Interviewer: The starting design is a nanobody against human BTB/POZ domain-containing protein 19 (BTBD19).

The target sequence is: MEPLGLVVHGKAEPFSAALRSLVNNPRYSDVCFVVGQERQEVFAHRCLLACRCNFFQRLLGTEPGPGVPSPVVLSTVPTEAFLAVLEFLYTNSVKLYRHSVLEVLTAAVEYGLEELRELCLQFVVKVLDVDLVCEALQVAVTFGLGQLQERCVAFIEAHSQEALRTRGFLELSAAALLPLLRSDKLCVDEAELVRAARSWARVGAAVLERPVAEVAAPVVKELRLALLAPAELSALEEQNRQEPLIPVEQIVEAWKCHALRRGDEARGAPCRRRRGTLPREHHRFLDLSFK

The nanobody sequence is: EVQLVESGGGLVQAGGSLRLFCAASGFTVSDDDMAWLRQAPGKRREWVAFIYTGGSFEYVDSVKDRFTISRDNAKNTVSLQMNSLKPEDTAIYFCAKRGYDWPSGNRLLDHWGQGTQVTVSS

In silico complex, binder last:
Amino acid sequence: MEPLGLVVHGKAEPFSAALRSLVNNPRYSDVCFVVGQERQEVFAHRCLLACRCNFFQRLLGTEPGPGVPSPVVLSTVPTEAFLAVLEFLYTNSVKLYRHSVLEVLTAAVEYGLEELRELCLQFVVKVLDVDLVCEALQVAVTFGLGQLQERCVAFIEAHSQEALRTRGFLELSAAALLPLLRSDKLCVDEAELVRAARSWARVGAAVLERPVAEVAAPVVKELRLALLAPAELSALEEQNRQEPLIPVEQIVEAWKCHALRRGDEARGAPCRRRRGTLPREHHRFLDLSFK
Amino acid sequence: EVQLVESGGGLVQAGGSLRLFCAASGFTVSDDDMAWLRQAPGKRREWVAFIYTGGSFEYVDSVKDRFTISRDNAKNTVSLQMNSLKPEDTAIYFCAKRGYDWPSGNRLLDHWGQGTQVTVSS
Repeated sequence: MEPLGLVVHGKAEPFSAALRSLVNNPRYSDVCFVVGQERQEVFAHRCLLACRCNFFQRLLGTEPGPGVPSPVVLSTVPTEAFLAVLEFLYTNSVKLYRHSVLEVLTAAVEYGLEELRELCLQFVVKVLDVDLVCEALQVAVTFGLGQLQERCVAFIEAHSQEALRTRGFLELSAAALLPLLRSDKLCVDEAELVRAARSWARVGAAVLERPVAEVAAPVVKELRLALLAPAELSALEEQNRQEPLIPVEQIVEAWKCHALRRGDEARGAPCRRRRGTLPREHHRFLDLSFK
Repeated sequence: EVQLVESGGGLVQAGGSLRLFCAASGFTVSDDDMAWLRQAPGKRREWVAFIYTGGSFEYVDSVKDRFTISRDNAKNTVSLQMNSLKPEDTAIYFCAKRGYDWPSGNRLLDHWGQGTQVTVSS
């Protein structure tokens, strides 16, 4: 009978622990990164990076640098996230934390680490709460992560009033805000949503050094002004005079809906209620426009 | 101008307690995520605790159940209650706030104070 070969396995824990001890360890290191805005030095080992990651294989090349190698600068990744990536590359495992998982996810996407990306996505969904959801939505929109985007939008629909008051909401890009404003499922009244949009545009205006109206232009058509009562529209016109947000034409279209006592179905959703829309007397006339 | 000033450090016996304070000016502590970090001798500055604008918090495993982060909106301060202190907790402790800038999708700690020394004797 021929001898049989067997694959045998050592204990995983001591093996992983030995490799983990090399993370950011100058011992045997052959590359130094300067990482993040803090410009922290991080020591690493080319063979582990290149064999585990095509991004690092291309970045570092196949030949060792001459004599005294120059540090590799990675200015956009925070040090904690970069160390998490290294730990994953060295040991095939890493502990994720709520405060840093979005930065680790960003690094995993940028470095083409598909397994780490999926593990980060699972963790984000697991720890998602009102304080994280808008930031997660922004990352999902930035990198085209459709499943995460759907989960974030659904979460915000279920916790609308709380989510709209977060700093993360004020920091959304216009592209990330649009899916929210298009949703019929938001549990917030339109008058409150207009106020939230103004607050959002003010923050963007301050950051971008642009007028509030320019920041708001990509999103304001999604506000359903026909749902507002006449007194509310009048108050909005006064606010718009002091701080322009919404084009006068859009306000005129809402007044037109009141005057004609029906919605404009040909123009999309400006008359369609959301889950959180509070009732107003004129809403009974908007329903007739569907007949 | 944003400023953060840490206080409350000192020498304490193992098993003892200290409470650190961070006085903030130039912003409101309830408007930003806040953190405590520490730097032990010969080590890099590492996070210890976060408190988020919505009031939730997160701790590194080595201090979980021993340290408590909190803020006082009336005094515009953040504090770190440190119980059951160990010699391994010896470090300079820094208070930090998270920045507002999103262009890369990174949320970086962008301001911190000069730190306060905590020394835990065995």

How does it sit?

Designer: Every structure and binding effect here is computed, not measured. With each chain numbered sequentially, binder W47, F50, Y52 and E58 gather around the target loop Y97 to H99. In CDR3, binder R107 reaches two helical glutamates, while Y100 and W102 rest against target E171.

Interviewer: The first step is R107Q. That arginine forms salt bridges with target E103 and E135 and hydrogen-bonds to the H99 backbone. How does the variant bind compared with the start?

Designer: It is predicted to bind far more weakly, so the start remains the current lead. No reliable pose emerges, probably because neutral glutamine cannot replace those charge pairs.

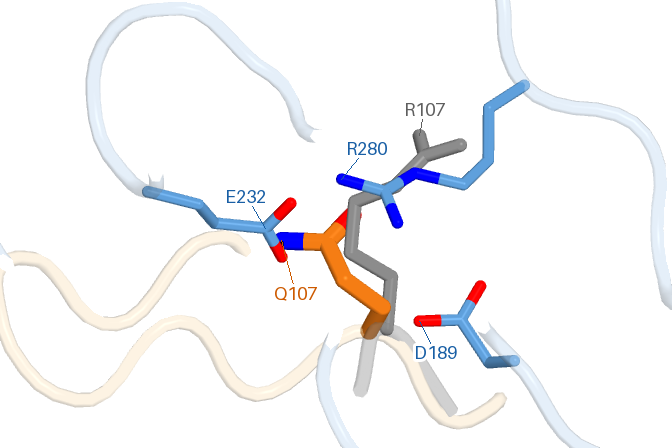
R107Q near target D189, E232 and R280, with the old binder laid onto the new pose, the old side chain gray, the new orange and target residues blue. Dashes in these pictures mark polar contacts in a single prediction; the text goes by what most predictions agree on, which may be fewer bonds.

Interviewer: In CDR2, the G54 backbone hydrogen-bonds to target D131, and S56 grazes target R98, D129 and D131. Is binding gained or reduced with G54T/S56T?

Designer: Greatly reduced, in the prediction, and the placement becomes uncertain. A branched side chain may distort the glycine turn, though neither mutation is isolated.

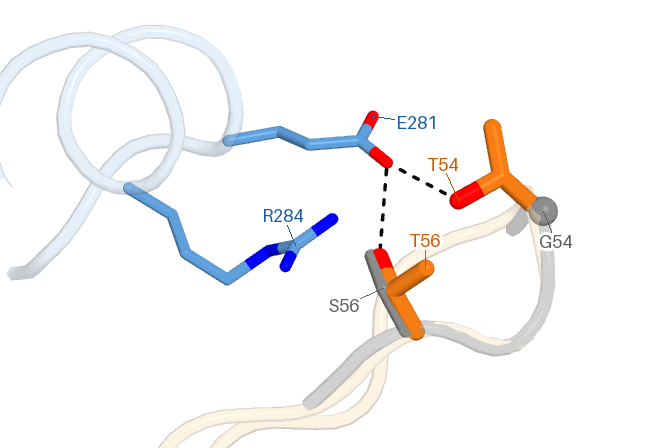
G54T/S56T with target E281 and R284, the old binder overlaid on the new pose.

Interviewer: Does G54I/S56T, at those same positions beside target D131, loosen the hold?

Designer: Yes, the predicted hold is much weaker, again without a dependable pose. Polar and hydrophobic replacements fare alike, suggesting a shape problem at 54, but both share S56T. Neither pair is kept.

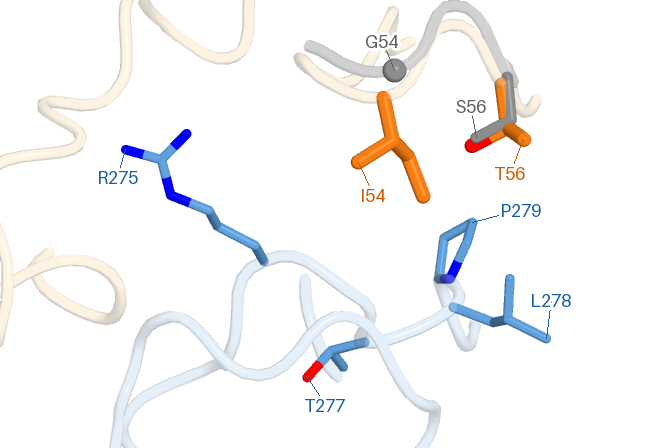
G54I/S56T with target R275, T277, L278 and P279, the old binder overlaid on the new pose.

Interviewer: D33 in CDR1 sits near target E135, another negative charge. Does D33K impair binding?

Designer: No, predicted binding stays about the same, and the current lead stands. K33 forms a salt bridge with E135, but binder R98 loses its bond to target H99, and binder W102 leaves target E171. Gains and losses may cancel.

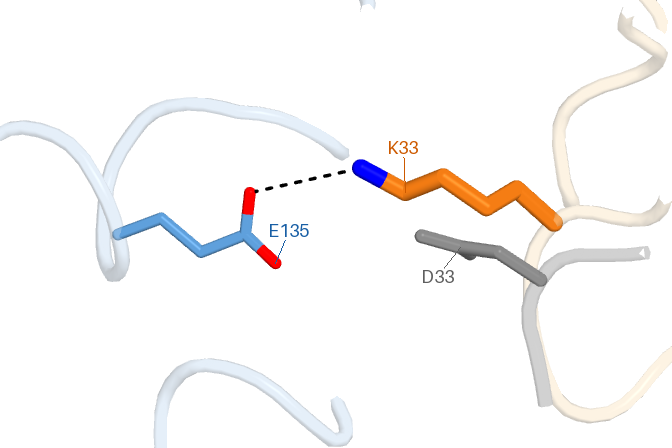
D33K with target E135.

Interviewer: Binder Y52 lies against target R98 and H99, bonding to the latter's backbone, while S56 makes only glancing contact. How does Y52F/S56T compare with the current lead?

Designer: It is expected to bind about equally and is not adopted. The pose differs, however: F52 meets target P279, R280 and E281, and T56 bonds to target E281 and R284. The tie therefore does not show that the tyrosine hydroxyl is dispensable at the original site.

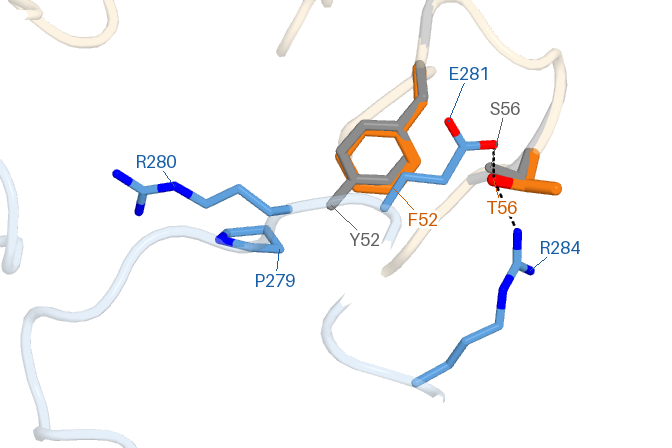
Y52F/S56T with target P279, R280, E281 and R284, the old binder overlaid on the new pose.

Interviewer: L108 in CDR3 rests on target P78. Is binding gained or reduced with L108V?

Designer: Gained, by prediction, making this the current lead. Valine only brushes target Q37, but binder Y52, S56 and W102 gain contacts with target D131, R98 and V203, respectively. The shorter side chain may let the loops settle better.

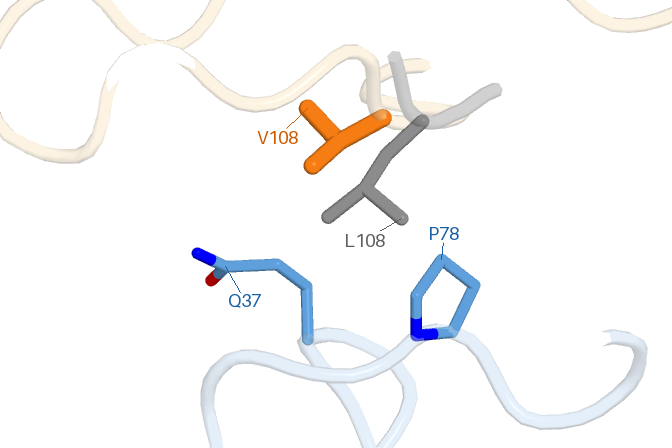
L108V with target Q37 and P78.

Interviewer: Binder E58 lies along target Y97 and R98 and hydrogen-bonds to R98 and H99. Binder N106 bonds to the target T76 backbone. Does E58F/N106K weaken the hold?

Designer: Yes, the computed hold drops sharply, and the pair is discarded. No pose is convincing. Phenylalanine cannot make glutamate's hydrogen bonds, a plausible cause, although the lysine may contribute.

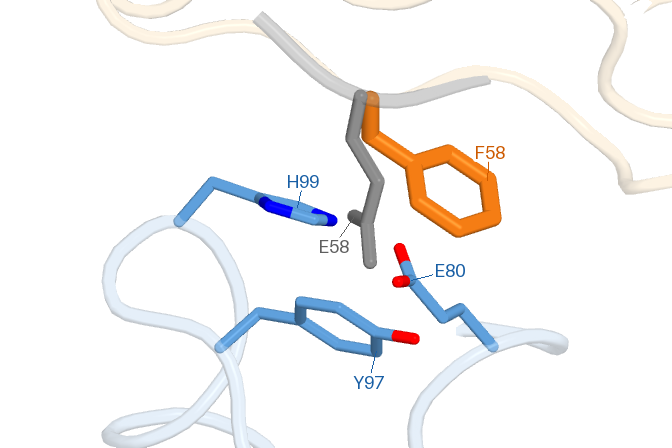
E58F with target E80, Y97 and H99, the old binder overlaid on the new pose.

Interviewer: Binder F50 touches target H99, G54 bonds to target D131, and W102 covers target E171, V203 and V207. Does F50Y/G54H/W102R impair binding?

Designer: Yes, modelled binding is impaired, so the current lead stays. Y50 still meets H99, H54 bonds to D131, and R102 reaches target E171, L172 and W200. Losing tryptophan's cover of the two valines may be costly, but the three effects cannot be separated.

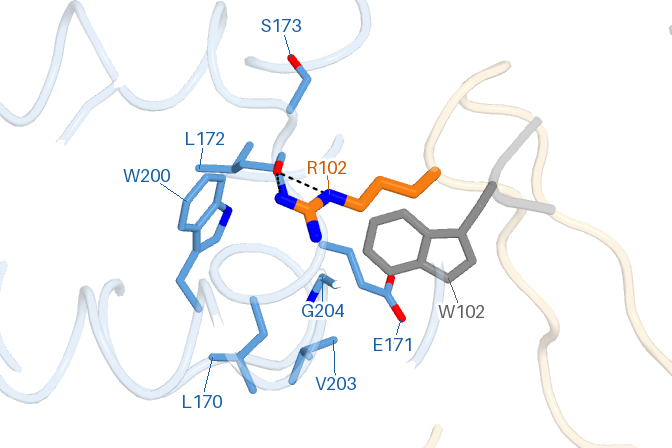
W102R with target residues including E171, L172, W200 and V203.

Interviewer: Binder Y52 now contacts target R98, H99 and D131, and R107 pairs with target E135. How does Y52L/R107Y bind by comparison?

Designer: Far more weakly, the prediction says, so it is dropped. No trustworthy pose remains, perhaps because an aromatic contact and a charge pair disappear together.

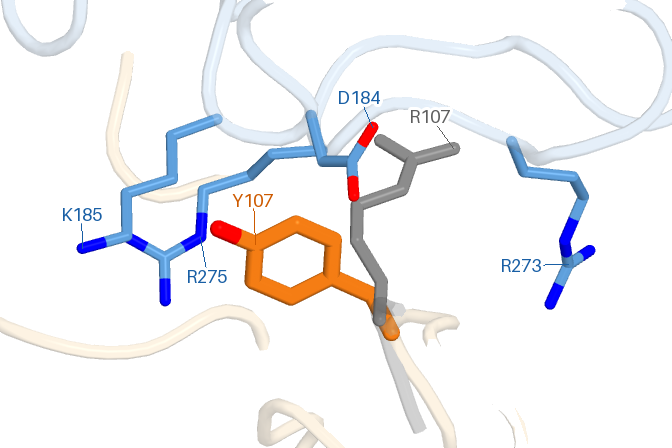
R107Y with target D184, K185, R273 and R275, the old binder overlaid on the new pose.

Interviewer: Binder T53 skims target D131, N106 bonds to the target T76 backbone, and L109 has no steady partner. Is binding gained or reduced with T53S/N106T/L109Y?

Designer: Predicted binding is gained, and all three join L108V in the current lead. They only graze target R167, T76 and H99, respectively, which explains little. The benefit may be indirect, since binder Y52 gains a hydrogen bond to the target R98 backbone, and binder D101 one to target Q37.

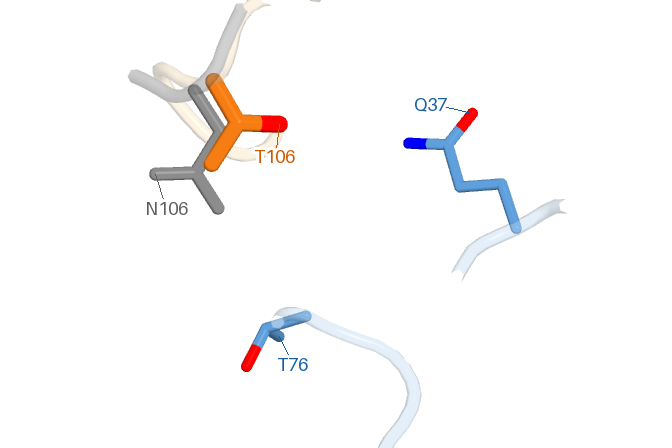
N106T with target Q37 and T76.

Interviewer: Binder R107 now forms salt bridges with target E135 and E171. Does R107Y alone reduce the hold?

Designer: Yes, the expected hold is far weaker, with no settled pose, so arginine stays. Like glutamine, tyrosine lacks the positive charge this acidic patch seems to need.

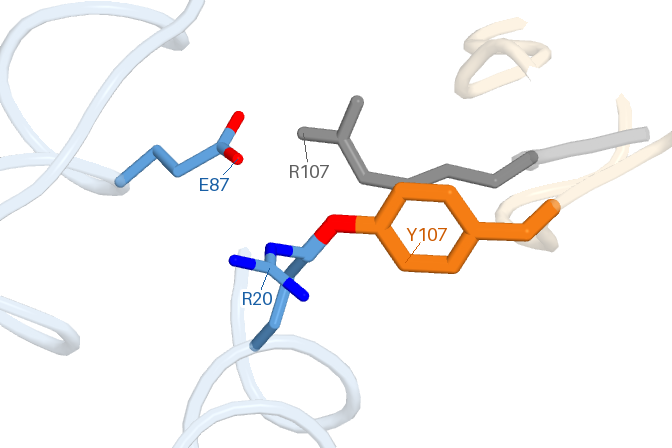
R107Y with target R20 and E87, the old binder overlaid on the new pose.

Interviewer: Binder S56 now hydrogen-bonds to target R98 and D131, while S53 and T106 lightly touch target R167 and T76. Does S53T/S56A/T106N impair binding?

Designer: Yes, severely in the prediction, leaving the pose unresolved and the current lead unchanged. Two mutations restore residues that earlier leads tolerate, so suspicion falls on the lost S56 hydroxyl, without proof.

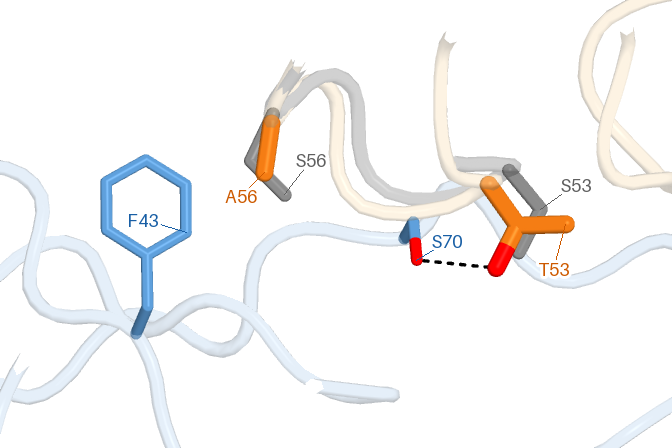
S53T/S56A with target F43 and S70, the old binder overlaid on the new pose.

Interviewer: Binder D33 still faces the like charge of target E135. How does the D33Y variant compare?

Designer: It is predicted to bind more tightly and becomes the current lead. Tyrosine lies against target E135 and R167 and hydrogen-bonds to the G168 backbone. Lysine also removes the repulsion yet only ties in an earlier background, so the ring's fit probably matters too.

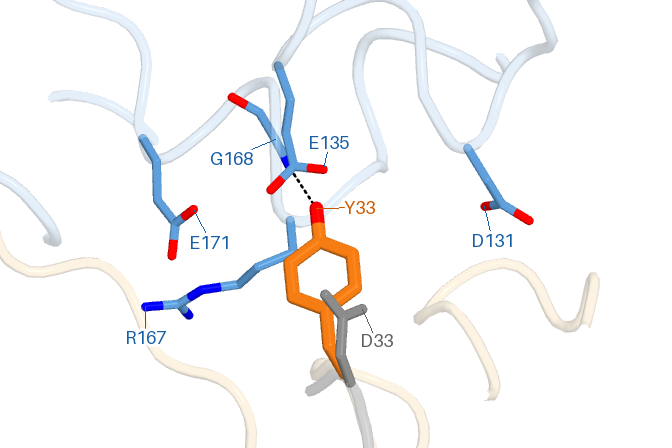
D33Y with target D131, E135, R167, G168 and E171.

Interviewer: F50 in CDR2 leans on target H99. Is binding gained or reduced with F50N?

Designer: Reduced, as modelled, so phenylalanine stays. Asparagine hardly reaches H99, and binder Y33 gives up target E135, R167 and G168 for that histidine. The F50 ring may both support H99 and help keep Y33 in place.

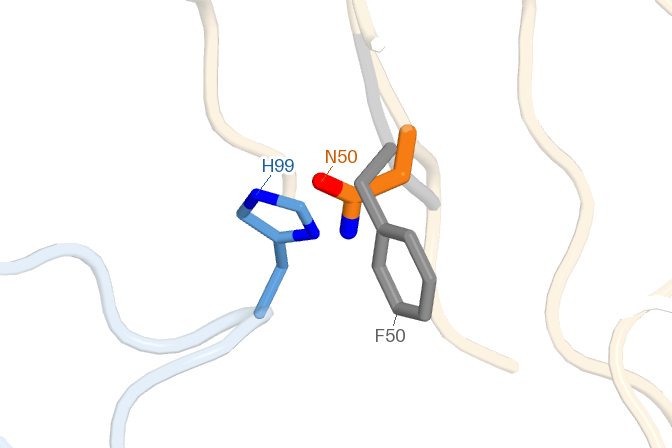
F50N with target H99.

Interviewer: Which design ranks best overall?

Designer: D33Y/T53S/N106T/L108V/L109Y, with a confidently modelled interface and far better predicted binding than the start.

Its sequence is: EVQLVESGGGLVQAGGSLRLFCAASGFTVSDDYMAWLRQAPGKRREWVAFIYSGGSFEYVDSVKDRFTISRDNAKNTVSLQMNSLKPEDTAIYFCAKRGYDWPSGTRVYDHWGQGTQVTVSS

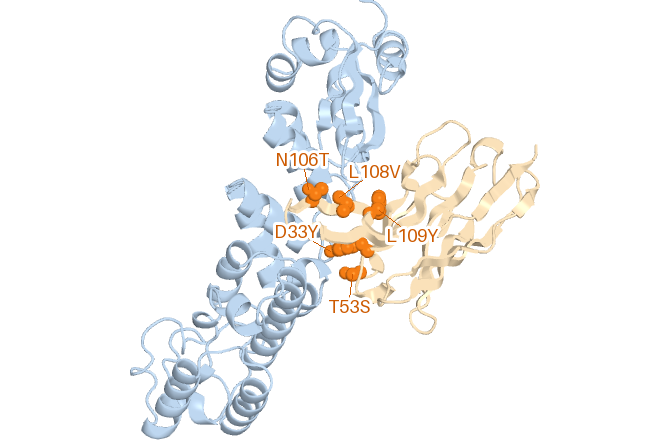
The final complex, with the target pale blue, the binder pale orange and side chains that differ from the start as orange spheres.

Interviewer: What does this target want from a binder?

Designer: The predictions favor aromatic binder residues at 47, 50 and 52, with hydrogen-bonding E58, around target Y97 to H99. They favor positive R107 against target E103 and E135, tyrosine at 33 beside target R167, and W102 over target V203 and V207. Compact G54 and S56 appear to suit target D131, and valine outranks leucine at binder 108.

They argue against neutralizing binder 107 or swapping the ring at 50 for a small polar group. Bulk at 54, alanine at 56, phenylalanine at 58 and arginine at 102 also look unfavorable, though that evidence comes only from combined mutations.